Side-chain recognition between a minibinder and a CIA30 domain protein

The target was the NADH:ubiquinone oxidoreductase intermediate-associated protein 30 (CIA30) domain-containing protein from Naviculales.

Target sequence: MKAITLALLSWNLWLAPNTVVADGTEIVLESFDDPVHHWKQMNDPVMGGRSTGSFQINDGVGYFEGQVVDVPFLHAPGFIQVRTVDRHVFPDVSTCSGLQLTLRAHVPYTGYRVSFGQAHAPGGKRYAYGYKATLENVPVGEFGTVNVPFTDFTDFWDDATGDPIRTCQENDLYCPDELTLRNMMTLALWGEGVAGTVSLQVQSIVAVGCSAGNE

Starting binder sequence: SAEEWLAKKIKEIYKIKARIDELEAEYAKTGSQEVKQQIDRLWKKLVRLAKQYSLQKFDLELEQEERQKKQQ

A model of the two together, with the target as the first chain:
Amino acid sequence: MKAITLALLSWNLWLAPNTVVADGTEIVLESFDDPVHHWKQMNDPVMGGRSTGSFQINDGVGYFEGQVVDVPFLHAPGFIQVRTVDRHVFPDVSTCSGLQLTLRAHVPYTGYRVSFGQAHAPGGKRYAYGYKATLENVPVGEFGTVNVPFTDFTDFWDDATGDPIRTCQENDLYCPDELTLRNMMTLALWGEGVAGTVSLQVQSIVAVGCSAGNE
Amino acid sequence: SAEEWLAKKIKEIYKIKARIDELEAEYAKTGSQEVKQQIDRLWKKLVRLAKQYSLQKFDLELEQEERQKKQQ
Repeated sequence: MKAITLALLSWNLWLAPNTVVADGTEIVLESFDDPVHHWKQMNDPVMGGRSTGSFQINDGVGYFEGQVVDVPFLHAPGFIQVRTVDRHVFPDVSTCSGLQLTLRAHVPYTGYRVSFGQAHAPGGKRYAYGYKATLENVPVGEFGTVNVPFTDFTDFWDDATGDPIRTCQENDLYCPDELTLRNMMTLALWGEGVAGTVSLQVQSIVAVGCSAGNE
Repeated sequence: SAEEWLAKKIKEIYKIKARIDELEAEYAKTGSQEVKQQIDRLWKKLVRLAKQYSLQKFDLELEQEERQKKQQ
């Protein structure tokens, strides 16, 4: 390919001319007005789970909709998830400080999570699906941003609830490691640990606070 | 393999549920707090294993879909 389309892929800066760089650069992981990954929605399918959901992209917005309900067999809430399934590696975000999601919820719900990992693998001792954080302060009704520093993520969380067992702030061992941040394979959104209505509309997921990348 | 892991895991899940049922019967007879604590620990394990099973089963289904697309 002789053409250099690099300016377009540094992102739609051409479409937002007054957004001058603050500290650090940004790396788009997904923008639903130009999606690059394939997302697939999954419910809790076993043990009589009744949670339901869907994911659809319309007019530049990803719509993650559904219901998390208790699973009678387990006496605990089920879950719903949407995640990337195309196995294309995301850009290297190891120089970045965290994620910024531009989104809104239709109704309040406290069970939203975000996670990322290096590979699609069965559960390991520190959970094969990688690092997870709870989304705090998700705006209701109006689009806004939620910032999730990488220090809010842990790979030692409770499969039953999605809550951290140990945190990155307690010990660097539980923080996203550089290998995973250089080689992200999966990105996922969850409704988990809390029964209720999931209605999340996502415009973009961006890594922020990234170094200029000279080294 | 993923199929072997899933087969082993679903058997383990149902064994734990059966054990919980036995312990609930014992708790109903005795009121033992030790038995209640065993029940609680097994419930947590059961939920954990069921979620791991579901996630791994999802991955296997994706792999099978990709394999079938290549055969067409």

All structures and binding effects described here were computed, and none was tested experimentally.

Judged against the starting design, the R48Q mutant's predicted hold on the target was neither firmer nor looser, and the mutation was set aside. Arg48, on the binder's second helix, had formed a salt bridge with target Asp158. Glutamine offered a hydrogen bond instead, while binder Lys44 took up a bridge to Asp158, possibly compensating.

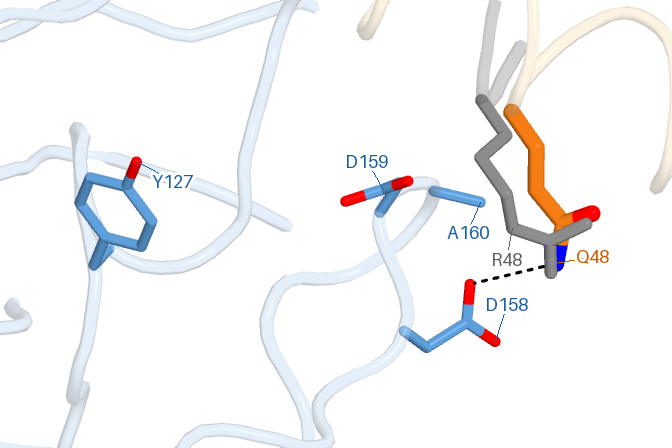
R48Q beside target Asp158, Asp159 and Ala160, with the old side chain gray, the new one orange and target residues blue. In every panel, a dashed line is a polar contact in that particular model; the text counts only contacts that most of the models share.

Together, K51D and F58E were a predicted loss for binding and were dropped. Binder Lys51 had paired with target Glu192 and hydrogen-bonded to the backbone of Asp159 and Ala160; binder Phe58 had rested against Lys40, Met42 and Arg83. The mutant could not be placed reliably, though an aspartate facing acidic residues and the loss of a nonpolar ring were both plausible liabilities.

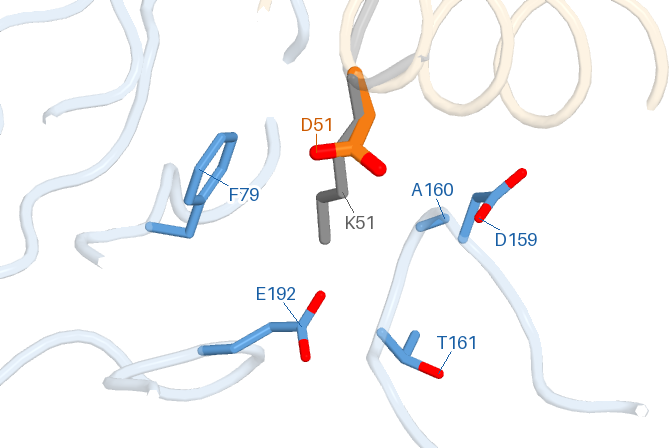
K51D, superimposed on the earlier design's pose, near target Phe79, Asp159 and Glu192.

The computed outcome of D59E was no real change in binding, so aspartate stayed. The longer side chain kept the salt bridge to target Arg83 and reached Arg87, but gave up its hydrogen bond and packing with Tyr129, apparently an even trade.

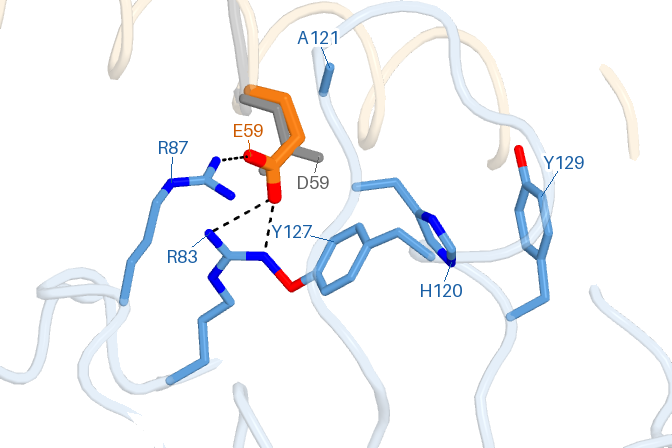
D59E with target Arg83, Arg87 and Tyr129.

R48H with L55F appeared to improve binding in the model, and this mutant became the best design so far. Binder Phe55 kept leucine's contacts with target Met42, Phe79, Tyr129 and Trp190 and added Gln81 and Pro122, suggesting a better fill of this aromatic-rich pocket. His48 exchanged the Asp158 bridge for a hydrogen bond to target Asp159 and contact with Tyr127. Neither mutation could be credited alone.

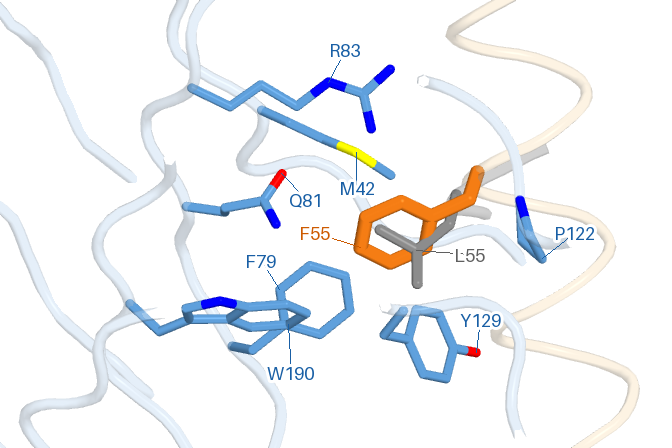
L55F among target Met42, Phe79, Gln81, Pro122, Tyr129 and Trp190.

Compared with the best design so far, the F55Y mutant's modeled grip was looser, and phenylalanine was retained. Tyrosine still met the pocket's methionine and aromatic rings but lost target Gln81 and Pro122. Its hydroxyl found no hydrogen-bond partner on the target and was probably costly to accommodate.

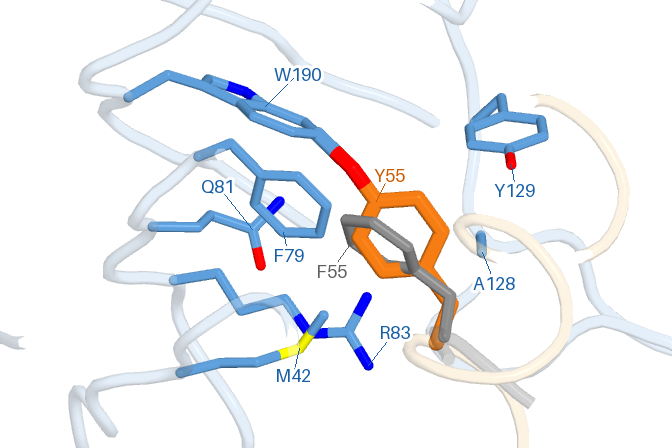
F55Y with target Met42, Phe79, Gln81, Tyr129 and Trp190.

W43Y was a large predicted gain for binding and was carried forward. Trp43, early in the binder's second helix, had hydrogen-bonded to the backbone of target Leu74 and touched Leu74, His75, Ala76 and Ala160. Tyrosine lay against just Leu74 and His75 and hydrogen-bonded to the histidine. The smaller ring may have fitted better, although the contacts did not explain so large an effect.

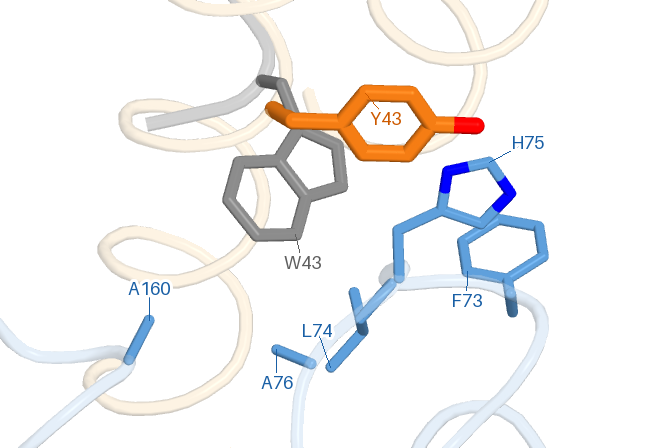
W43Y beside target Phe73, Leu74, His75 and Ala76.

The predicted outcome of L46Y with F58W was a large loss of binding, and both were discarded. Binder Tyr46 touched target Met47 and Phe73, where leucine had touched Phe73 and Leu74, and Trp58 merely kept phenylalanine's partners. Binder Ile13 and Tyr14 lost Phe73, and Ala50 lost Leu74, suggesting that added bulk at one or both sites disturbed the hydrophobic packing.

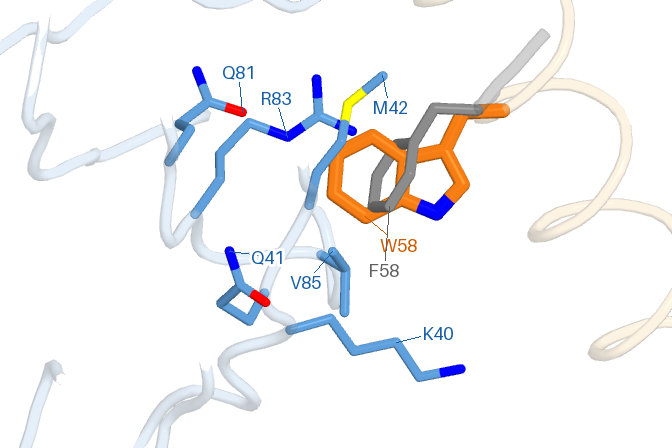
F58W against target Lys40, Met42, Arg83 and Val85.

Y14L with D59Y appeared to have no effect on modeled binding, and neither was kept. On the binder's first helix, Leu14 only grazed target Phe73, against which tyrosine had rested. Tyr59 replaced the salt bridge to target Arg83 with a hydrogen bond. Neither original interaction seemed indispensable.

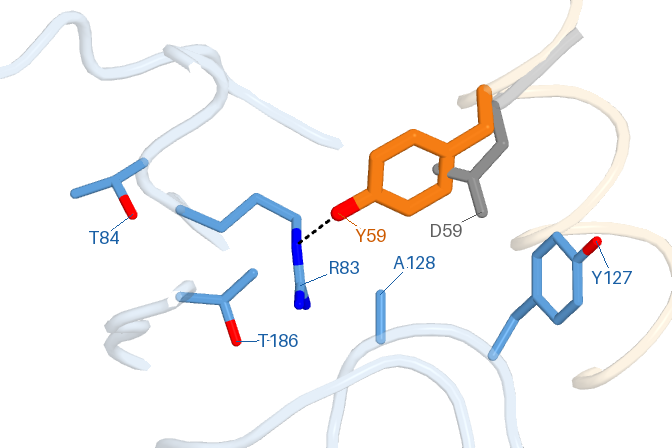
D59Y near target Arg83 and Tyr127.

Measured by prediction against the best design so far, the mutant carrying V47I and H48R held the target about equally well and was not adopted. Binder Ile47 added target Leu74 and Ala76 to valine's partners, Asp159 and Ala160. Arg48 formed a salt bridge with Asp159 but lost Tyr127. The extra reach brought no evident net benefit.

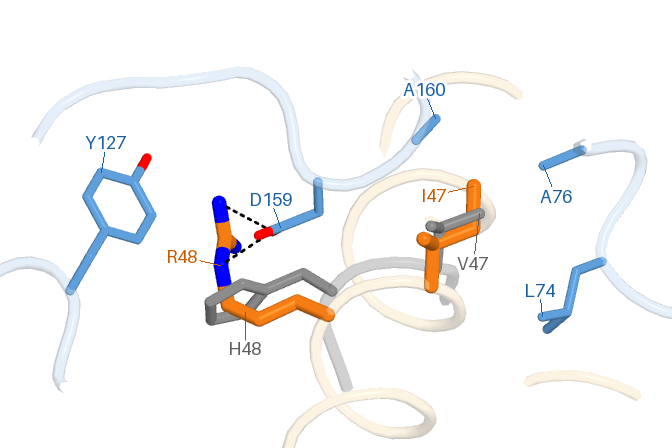
V47I and H48R with target Leu74, Ala76, Tyr127, Asp159 and Ala160.

F58I was a computed gain for binding and gave the new best design so far. Isoleucine kept target Met42 but left Lys40, Arg83 and Val85 for the nonpolar Pro45 and Phe79. The binder shifted, and its Lys51 gained a salt bridge to target Asp44 and a hydrogen bond to the Pro77 backbone. The smaller side chain probably permitted a better seating, despite lost contacts around target Asp158 and Asp159.

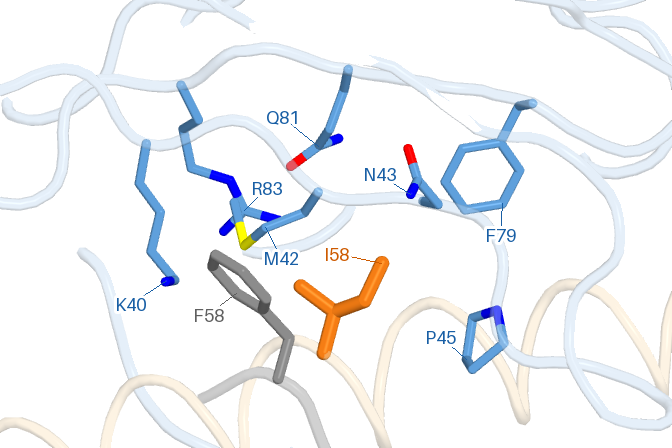
F58I among target Lys40, Met42, Pro45, Phe79 and Arg83.

The modeled outcome of I58L was essentially unchanged binding, and isoleucine remained. Leucine met the same target residues, Met42, Pro45 and Phe79, suggesting that size and hydrophobicity mattered more here than branching.

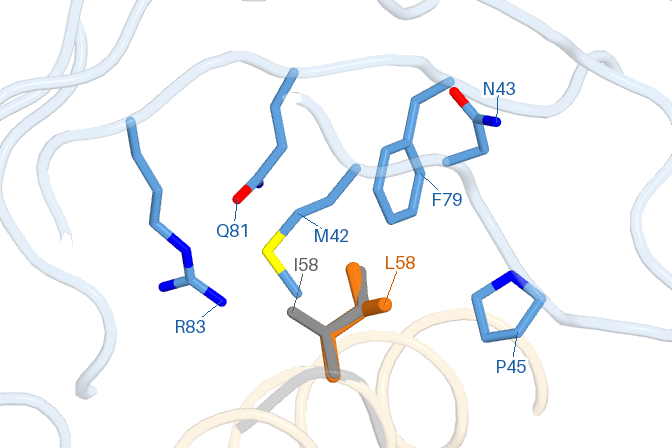
I58L with target Met42, Pro45 and Phe79.

S54N with Q56I appeared to impair predicted binding severely, and the pair was dropped. Binder Asn54 preserved serine's hydrogen bond to target Asp44 and its contacts with Pro45 and Phe79, yet the bridge from binder Lys51 to Asp44 disappeared. Ile56 traded a hydrogen bond with the target Gly123 backbone for contact with Tyr127. Either change could have been responsible.

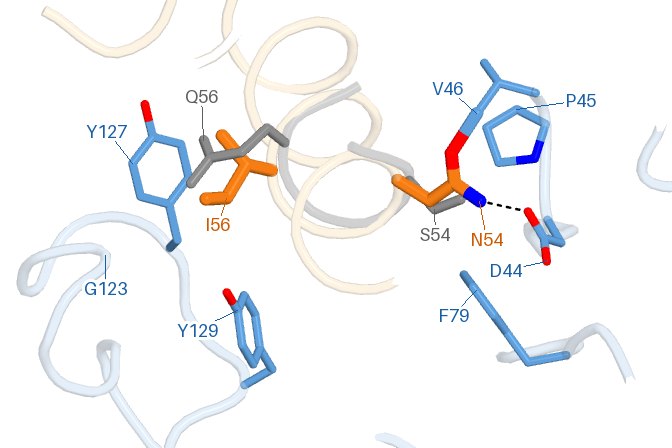
S54N and Q56I near target Asp44, Pro45, Phe79, Gly123 and Tyr127.

Relative to the best design so far, the mutant combining S54N and E66W had a far looser predicted hold and was also discarded. Binder Trp66 lay against target Arg87, which glutamate had only brushed. Asn54 again kept serine's partners, but binder Lys57 lost target Pro45. Suspicion fell on the shared asparagine, perhaps too large for this site, though it was never tried alone.

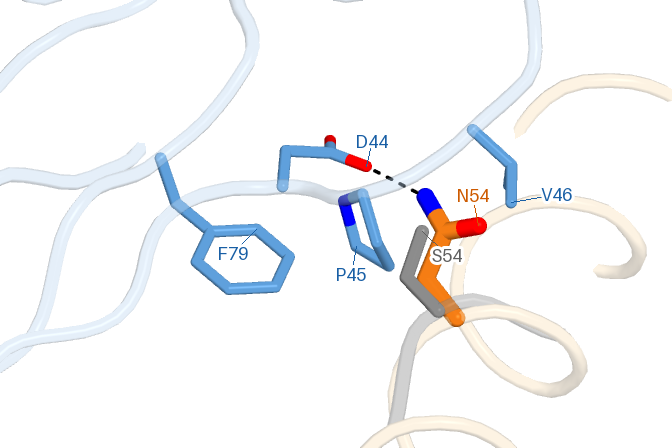
S54N beside target Asp44, Pro45, Val46 and Phe79.

I10M with H48R was a predicted gain for binding, and both were carried forward. On the binder's first helix, the long, flexible Met10 settled against target Met47, which isoleucine had scarcely reached. His48 had by then become marginal, whereas the restored arginine bridged to target Asp158 and touched Ala160. Both changes plausibly helped, but their shares were unresolved.

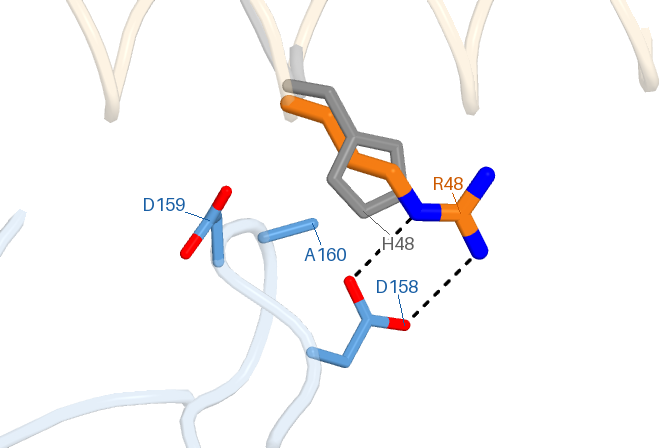
H48R with target Asp158, Asp159 and Ala160.

The expected outcome of E63D was no appreciable change in binding, so glutamate stayed. Binder Glu63 had lacked a consistent partner, and aspartate formed a salt bridge with target Arg87. At the interface's edge, competition from water may have left that pairing worth little.

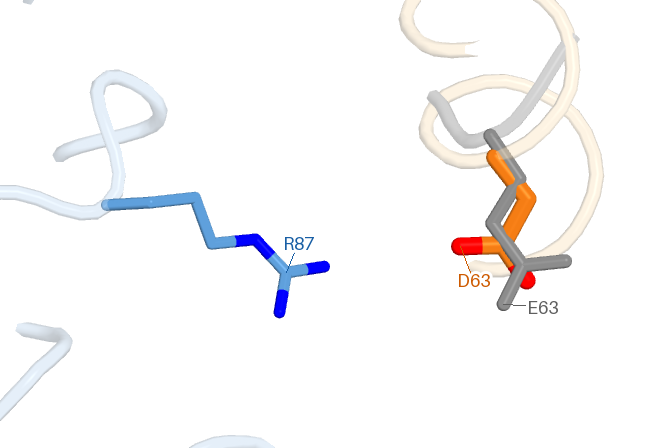
E63D and target Arg87.

K51L appeared to weaken modeled binding greatly and was not kept. Leucine preserved the binder's contacts with target Phe79, Asp159 and Ala160, but could form neither the Asp44 salt bridge nor the hydrogen bond to the Pro77 backbone. This pointed to lysine's charged tip as its critical feature.

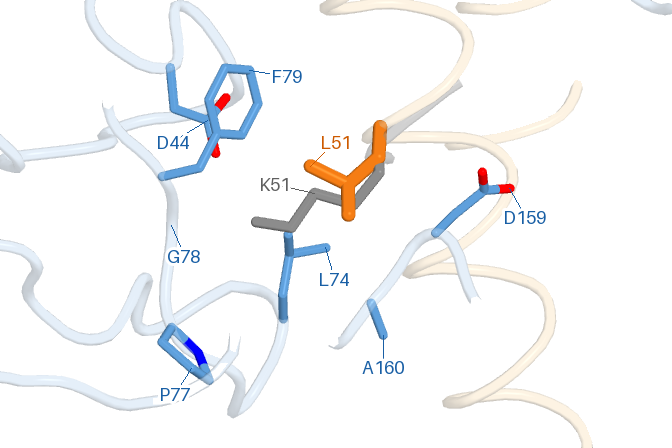
K51L among target Asp44, Pro77, Phe79, Asp159 and Ala160.

Set against the best design so far, the L62Q mutant's predicted hold was neither tighter nor weaker, and leucine remained. Binder Gln62 kept target Val85, lost Met42 and hydrogen-bonded to Lys40, apparently offsetting lost packing with a polar interaction.

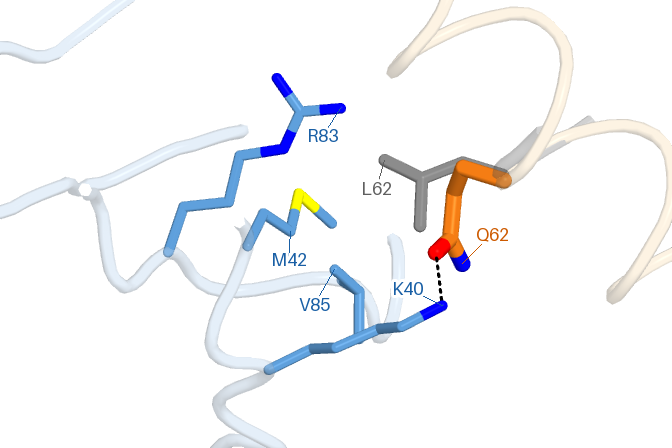
L62Q with target Lys40, Met42 and Val85.

The best design overall differed from the start by I10M, W43Y, L55F and F58I, with Arg48 restored. It was predicted to bind far better, through a confidently modeled interface.

Final binder sequence: SAEEWLAKKMKEIYKIKARIDELEAEYAKTGSQEVKQQIDRLYKKLVRLAKQYSFQKIDLELEQEERQKKQQ

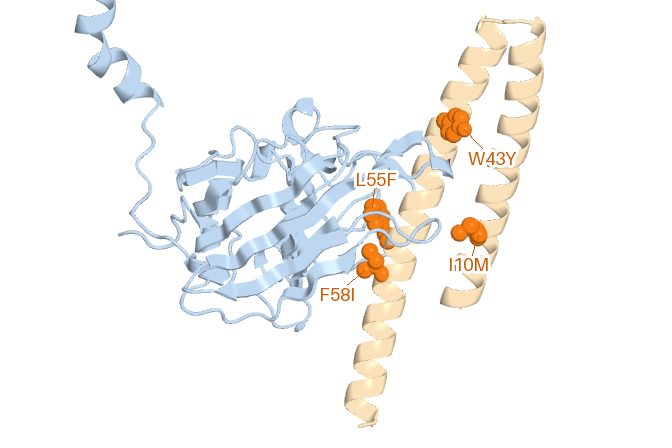
The final complex, with the target pale blue, the binder pale orange and side chains differing from the start as orange spheres.

The predictions favored a binder whose second helix carried most of the interface: lysine at 51 to engage target Asp44 and the Pro77 backbone, phenylalanine at 55 among Phe79, Tyr129 and Trp190, isoleucine or leucine at 58 against Met42, Pro45 and Phe79, and tyrosine at 43 beside Leu74 and His75. Serine at 54 and leucine at 46 seemed worth preserving, and methionine at 10 was favored in combination with arginine at 48. Binder positions 14, 47, 59, 62 and 63 tolerated the changes tried, and additional salt bridges to target Arg87 offered little. The models argued against removing the positive charge at 51 or adding a hydroxyl at 55 and, less certainly because the mutations came in pairs, against asparagine at 54, tyrosine at 46 and tryptophan at 58.